Substitutions in a minibinder against a SUF system NifU family protein

The target was a SUF system NifU family Fe-S cluster assembly protein from the DPANN group, or possibly one domain of it: MNIYTEIILDLYKNPKNKGVLENPTHESGRNNPLCGDEIKIQLIIEENKIKDVKFLGQGCAISQASASLLTDKIKNMNVEEVKSLNKENVLDLLHIPISPGRLKCALLSLDTLKEALK

The starting design was a 67-residue minibinder: DRLREEVRRLYEELRRLVKELRESGKDDAEAERQAESVLDYAAARLEKGDDLEKSIRYLRKAIAYLQ

Backbone model:
């Protein structure tokens, strides 16, 4: 049994931070044109910190679990720290091997987050 | 509270088992990766204060897997 696969499926069914922010200070949305996955991220940034974050979207378990894990990670982080996150940081959150064909799914959340911070 | 204490106890037990696995020379990358994923999950749940019962279940599974 692969326990972290169970965790990913649980995050897909019961995501953290999925929803809508009433008055976001920053937001962006992106989609993966190959499979139609989509993620929208909304942030409240105050005093250079991520005060709150929500995401919406649909897609495969990898993209949705990645968004849930990433949004949990960035709460209360400084914006500069968030801007420095790279693909390896996000792939480490998933703890499973990501095939080249799923890499765009895994990183859609990070790409969306980076766009919201521009 | 009681759930937080149990999560912390199981977390530390799993950490010890992973360290022992690494030091024993029985290199099992899959076992280590599964245990580390559960440790990360549980640490995040402790910080947020949610899903503590799920954390206990996953921690117990990982401990049993390594024993």
């Amino acid at each position: 049994m692969n326990i972290y696969t169970e965790i990913i499926l649980d995050l897909y069914k019961n995501p953290k931070n999925k929803g809508v922010l009433e008055n976001p200070t920053h937001e962006s949305g992106r989609n993966n044109p190959l499979c139609g996955d989509e993620i929208k991220i909304q942030l409240i940034i105050e005093e250079n910190k991520i005060k709150d974050v929500k995401f919406l979207g649909q897609g495969c378990a990898i993209s949705q679990a990645s968004a849930s894990l990433l949004t949990d990670k960035i709460k209360n982080m400084n914006v500069e720290e968030v801007k420095s996150l790279n693909k390896e940081n996000v792939l480490d959150l998933l703890h499973i091997p990501i095939s080249p064909g799923r890499l765009k799914c895994a990183l859609l959340s990070l790409d969306t987050l980076k766009e919201a911070l521009k | 509270d009681r759930l937080r204490e149990e999560v912390r106890r199981l977390y530390e037990e799993l950490r010890r088992l992973v360290k022992e696995l690494r030091e024993s020379g029985k290199d099992d990358a899959e076992a280590e990766r599964q245990a580390e994923s559960v440790l990360d999950y549980a640490a995040a749940r402790l910080e947020k204060g949610d899903d503590l019962e799920k954390s206990i279940r996953y921690l117990r599974k990982a401990i049993a897997y390594l024993q």

The site comprised the target's N-terminal helix, from Ile3 to Leu11, together with Lys16, Asp72 and the loop carrying His95 and Pro97. The binder faced it with its second and third helices and the loop between them. All structures and outcomes here were computed, and none was confirmed by experiment.

Where D40S/K54Q/K61R was made in the starting design, predicted affinity slipped. Binder Asp40 had hydrogen-bonded to target His95, while Lys54 and Lys61 had formed salt bridges with target Asp10 and Glu6, respectively. The variant could not be placed reliably. Shortening residue 40 and neutralizing residue 54 may have cost polar contacts, but the substitutions could not be judged separately, and none was kept.

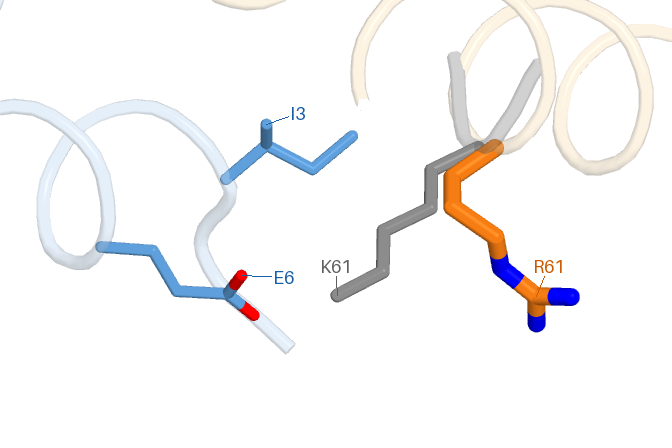
K61R beside target Ile3 and Glu6, with the variant laid onto the earlier pose, the old side chain gray, the new one orange and target residues blue. In every panel, a dashed line is a polar contact in that particular model; only those that persist from model to model count as bonds in the text.

S37Y in the binder weakened predicted binding and was dropped. Ser37, on the second helix, had rested against target His95, and with tyrosine there no dependable arrangement emerged. The ring was probably too large for a spot where the helix ran close to the target.

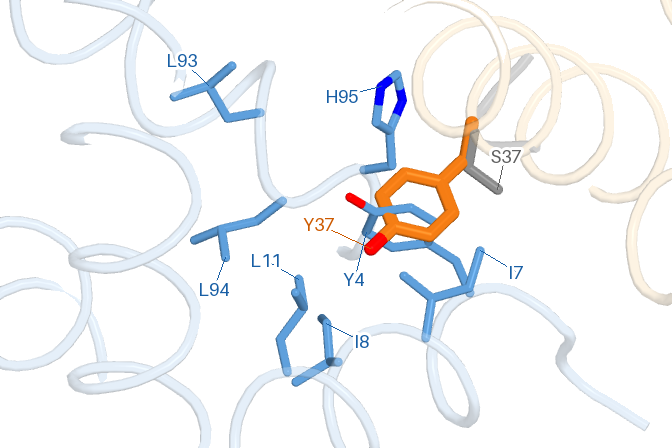
S37Y laid onto the earlier pose, among target Tyr4, Ile7, Leu11 and His95.

Against the starting design, R33E/Q34L/D50F was computed to be worse. Binder Arg33 had lain against target His95 and Pro97, Gln34 had hydrogen-bonded to the backbone of target Met1 and Ile3, and Asp50, in the loop, had paired with target Lys16. A reversed charge and two nonpolar replacements offered several plausible causes, but the variant's position was too uncertain to choose among them. The starting design stood.

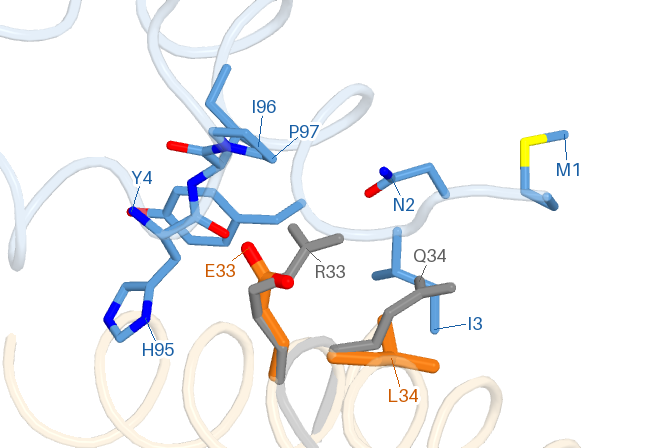
R33E/Q34L laid onto the earlier pose, near target Met1 to Tyr4 and His95 to Pro97.

The Q34N variant was built from the starting design and was predicted to be much the stronger binder. Glutamine had touched target Asn2 and bonded to the backbone of Met1 and Ile3. Asparagine bonded instead to the backbone of target Ile3 and Tyr4 and nestled against both. Backbone NH groups at the start of a helix lack partners within it, and the shorter amide may have met them at a better distance. This became the best design so far.

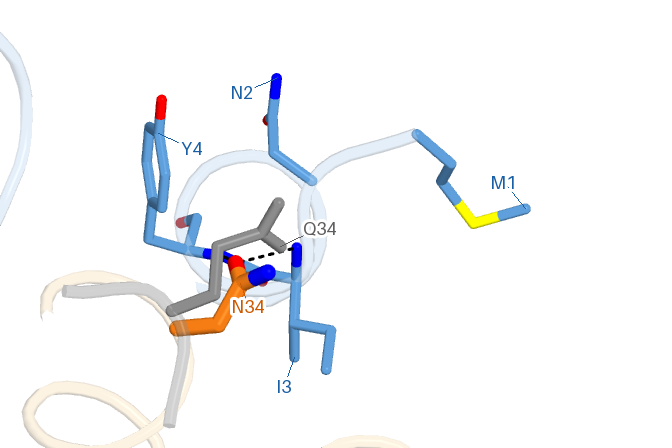
Q34N beside target Met1, Asn2, Ile3 and Tyr4.

Following K61R, the binder was expected to hold the target more tightly, and the substitution was carried forward. On the third helix, arginine did what lysine had done, leaning on target Ile3 and forming a salt bridge with Glu6. Both offer an aliphatic stem and a positive tip, so the contacts did not explain the gain.

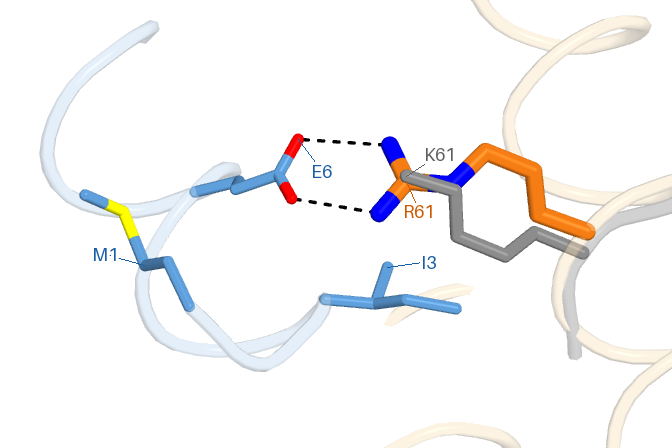
K61R with target Met1, Ile3 and Glu6.

The E36S variant's modelled affinity appeared higher than that of the best design so far, and it too was kept. Glutamate and serine at this second-helix position both only grazed target His95. No new contact accounted for the improvement.

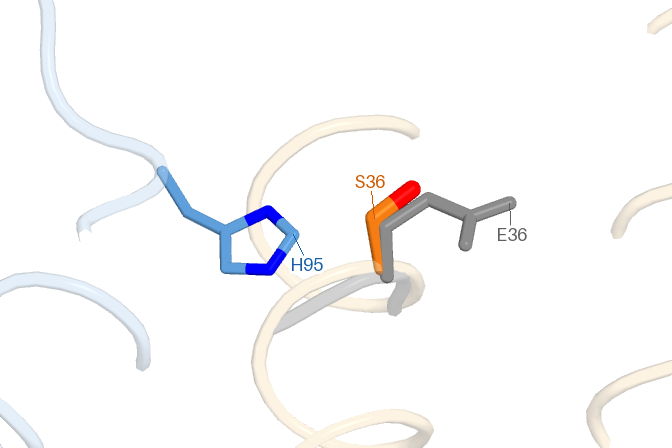
E36S near target His95.

Where R33K/N34Q/R45K was made, predicted affinity fell steeply, and the design was discarded. Binder Arg33 had contacted target Tyr4, His95 and Pro97, Asn34 had held the target backbone, and Arg45 had formed a salt bridge with target Asp72. Each substitution was chemically conservative, yet together they left no trustworthy model of the complex. Undoing Q34N probably contributed, though the lysines may also have been poor stand-ins for arginine's longer reach and broad guanidinium group.

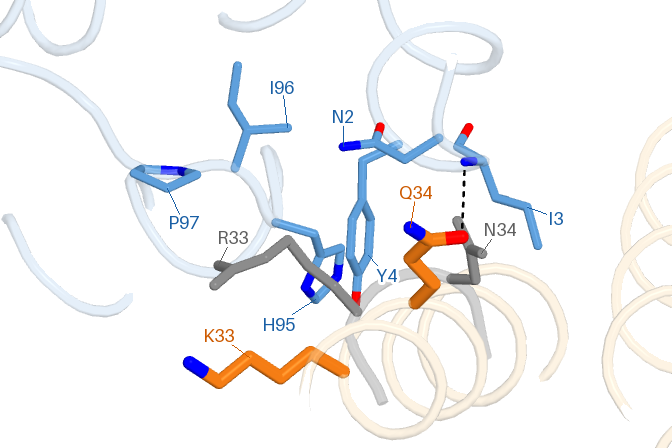
R33K/N34Q with target Asn2 to Tyr4 and His95 to Pro97.

A44R in the binder left predicted binding about as it was. Ala44, on the second helix, had scarcely reached target Asp72, whereas arginine lay against it without forming a salt bridge. The added contact brought no evident benefit, and alanine stayed.

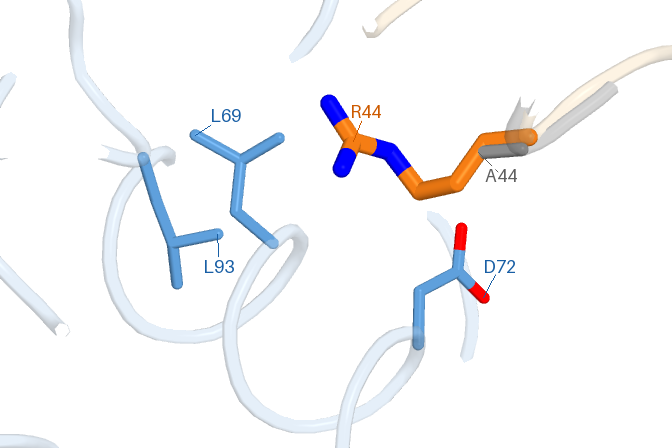
A44R near target Leu69, Asp72 and Leu93.

Set against the best design so far, R61K came out roughly equivalent in the prediction, so Arg61 remained. Lysine kept both the contact with target Ile3 and the salt bridge to Glu6. Arginine's earlier advantage was not evident in this background, which now included Ser36, suggesting that the preference between the two was not a firm one.

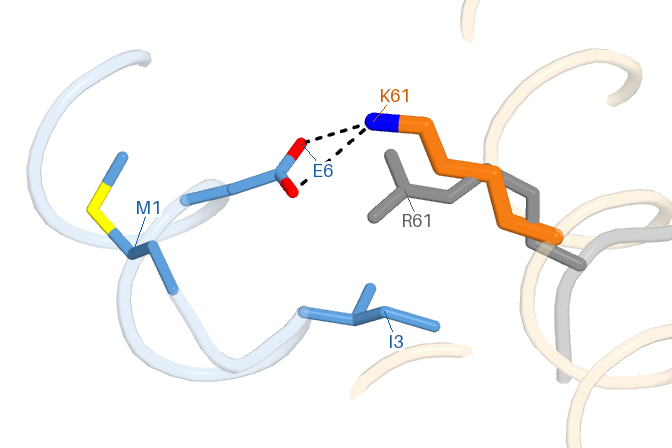
R61K with target Met1, Ile3 and Glu6.

The K48H/L52Y/R61K variant, built from the best design so far, was the stronger binder as modelled. Lys48, late in the second helix, had only brushed target Asp72 and Lys75. Histidine settled against both and hydrogen-bonded to the Asp72 backbone. Binder residue 52 made no lasting target contact as either leucine or tyrosine, while Lys61 kept target Ile3 and Glu6 and added Met1. Elsewhere, binder Asp40 gained packing against target His95. The histidine offered the most obvious explanation, but it was not tested alone, and all three substitutions went forward.

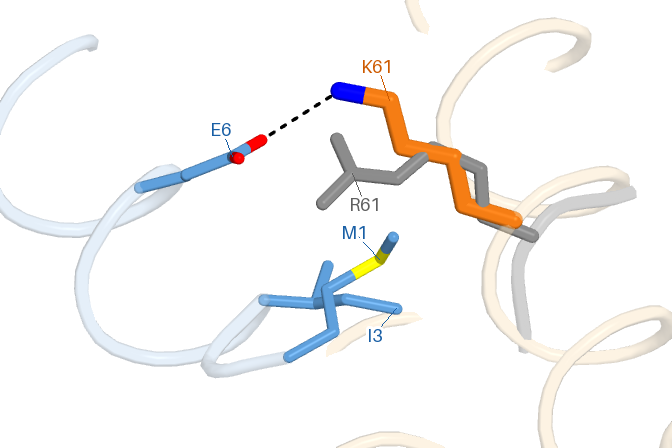
R61K, from K48H/L52Y/R61K, beside target Met1, Ile3 and Glu6.

Following H48Y, the binder was predicted to bind about as tightly as before. Tyrosine reproduced histidine's hydrogen bond to the backbone of target Asp72 and its packing against Asp72 and Lys75. Either ring, each bearing a hydrogen-bond donor, seemed to serve. His48 was retained.

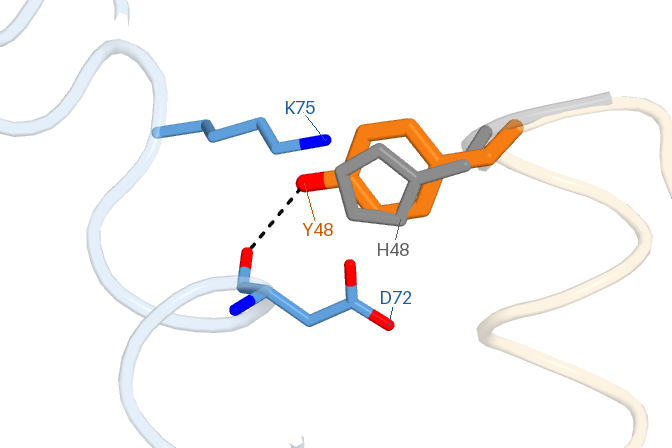
H48Y against target Asp72 and Lys75.

The K61H variant's computed affinity appeared lower than that of the best design so far. Histidine still touched target Ile3 but lost lysine's contact with Met1 and its salt bridge with Glu6. Since histidine is shorter and mostly neutral, while lysine and arginine had both served here, the position probably needed reach and positive charge. Lys61 stayed.

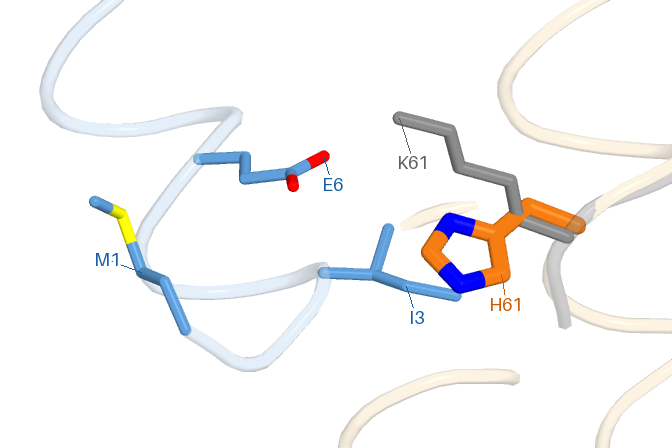
K61H with target Met1, Ile3 and Glu6.

Where A62G was made, predicted affinity climbed, and the glycine was carried forward. Residue 62, on the third helix, made only glancing contact with target Ile3 before and after. The visible change was a turn away, where binder Tyr58 gained a hydrogen bond to target Asp10. Glycine usually destabilizes a helix, but removing the methyl group may have let this one settle into a better position.

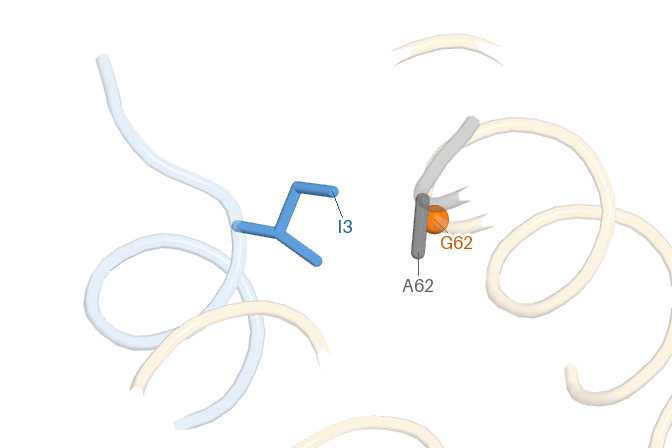
A62G near target Ile3.

E30Y in the binder weakened modelled binding and was not kept. Glu30, early in the second helix, had both touched target Tyr4 and hydrogen-bonded to it. Tyrosine preserved the packing but lost the bond, which suggested that a well-placed acceptor was worth more here than extra aromatic surface.

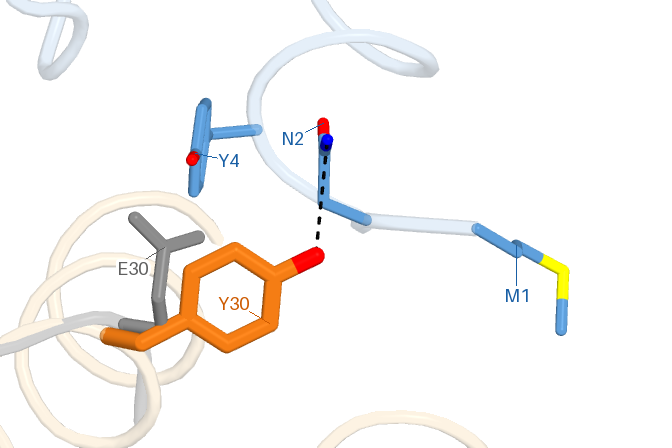
E30Y beside target Met1, Asn2 and Tyr4.

Compared with the best design so far, A44S/R45S/K61R was predicted to be far worse and was set aside. Binder Ala44 had been marginal to the interface, Arg45 had paired with target Asp72 and lain along Lys16, and Lys61 had engaged target Ile3 and Glu6. The variant had no well-defined placement. Because arginine had been acceptable at position 61, suspicion fell mainly on R45S, although this design did not isolate it.

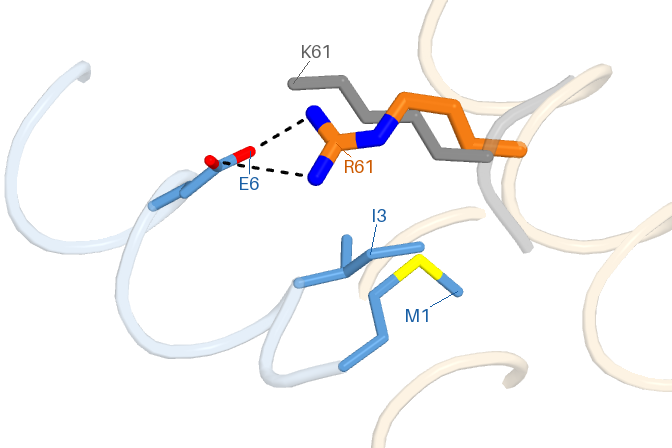
K61R, from A44S/R45S/K61R, with target Met1, Ile3 and Glu6.

The R45A variant was built from the best design so far and was by far the weaker binder in the prediction. Alanine made no consistent target contact, giving up both the salt bridge to target Asp72 and the packing against Lys16. It also removed the like-charge pairing with Lys16, but any relief from that was apparently outweighed. This supported the suspicion about R45S, and Arg45 was kept.

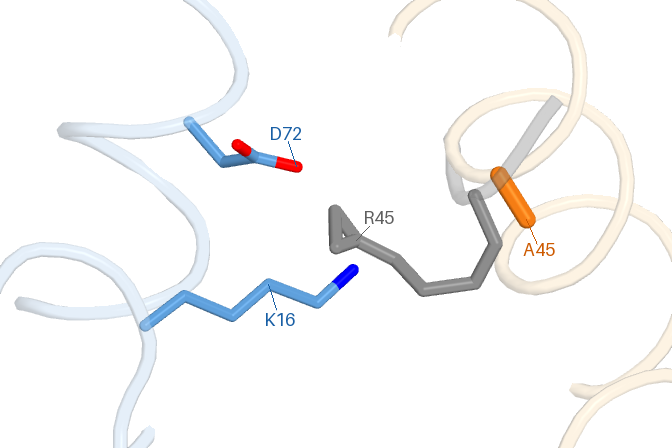
R45A with target Lys16 and Asp72.

Following Y41R, the binder was expected to bind much less tightly, and the substitution was rejected. Tyr41, on the second helix, had covered target Ile7, and the arginine variant could not be positioned with any certainty. Exchanging an aromatic ring for a flexible, charged side chain likely spoiled a hydrophobic contact in the middle of the interface.

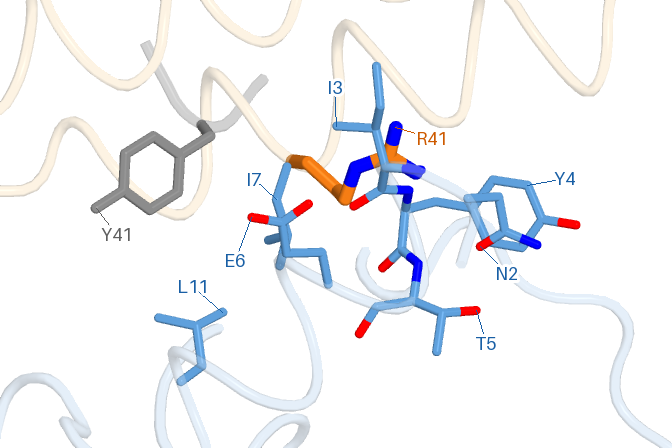
Y41R laid onto the earlier pose, near target Ile3, Tyr4, Ile7 and Leu11.

The best design overall carried Q34N/E36S/K48H/L52Y/A62G, with position 61 back at lysine. Its interface was modelled with confidence, and it was predicted to bind far better than the starting design. Its sequence was: DRLREEVRRLYEELRRLVKELRESGKDDAEAERNASSVLDYAAARLEHGDDYEKSIRYLRKGIAYLQ

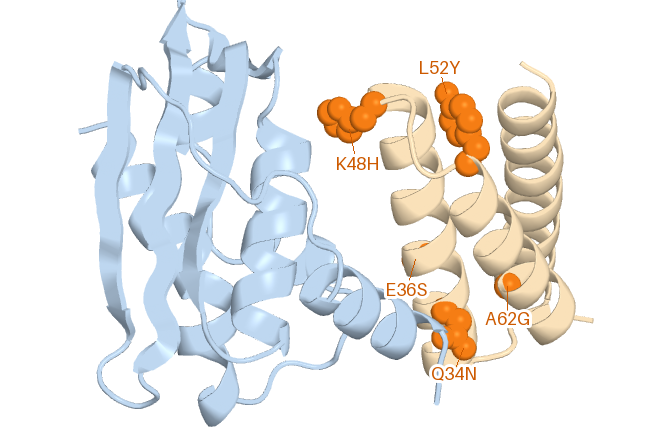
The final complex, with the target pale blue, the binder pale orange and the side chains that differ from the start as orange spheres.

The predictions favored a binder that covered target Ile3 and Ile7 and surrounded them with well-matched polar contacts. The largest single effects pointed to asparagine at binder position 34 for the backbone at the start of the target helix, tyrosine at 41 for target Ile7, and arginine at 45 for target Asp72. They also favored glutamate at 30 for target Tyr4, lysine or arginine at 61 for target Glu6, and small residues at 36, 37 and 62, while histidine and tyrosine did about equally well at 48. Binder Arg33 and Asp40 at the target's His95 loop, Val38 on target Ile3, Asp50 and Asp51 at target Lys16, and Lys54 and Tyr58 at target Asp10 completed the interface, though none was varied alone. The changes to avoid, as modelled, were a bulky ring at 37, arginine in place of the ring at 41, truncation at 45, and loss of the hydrogen bond at 30 or the positive charge at 61.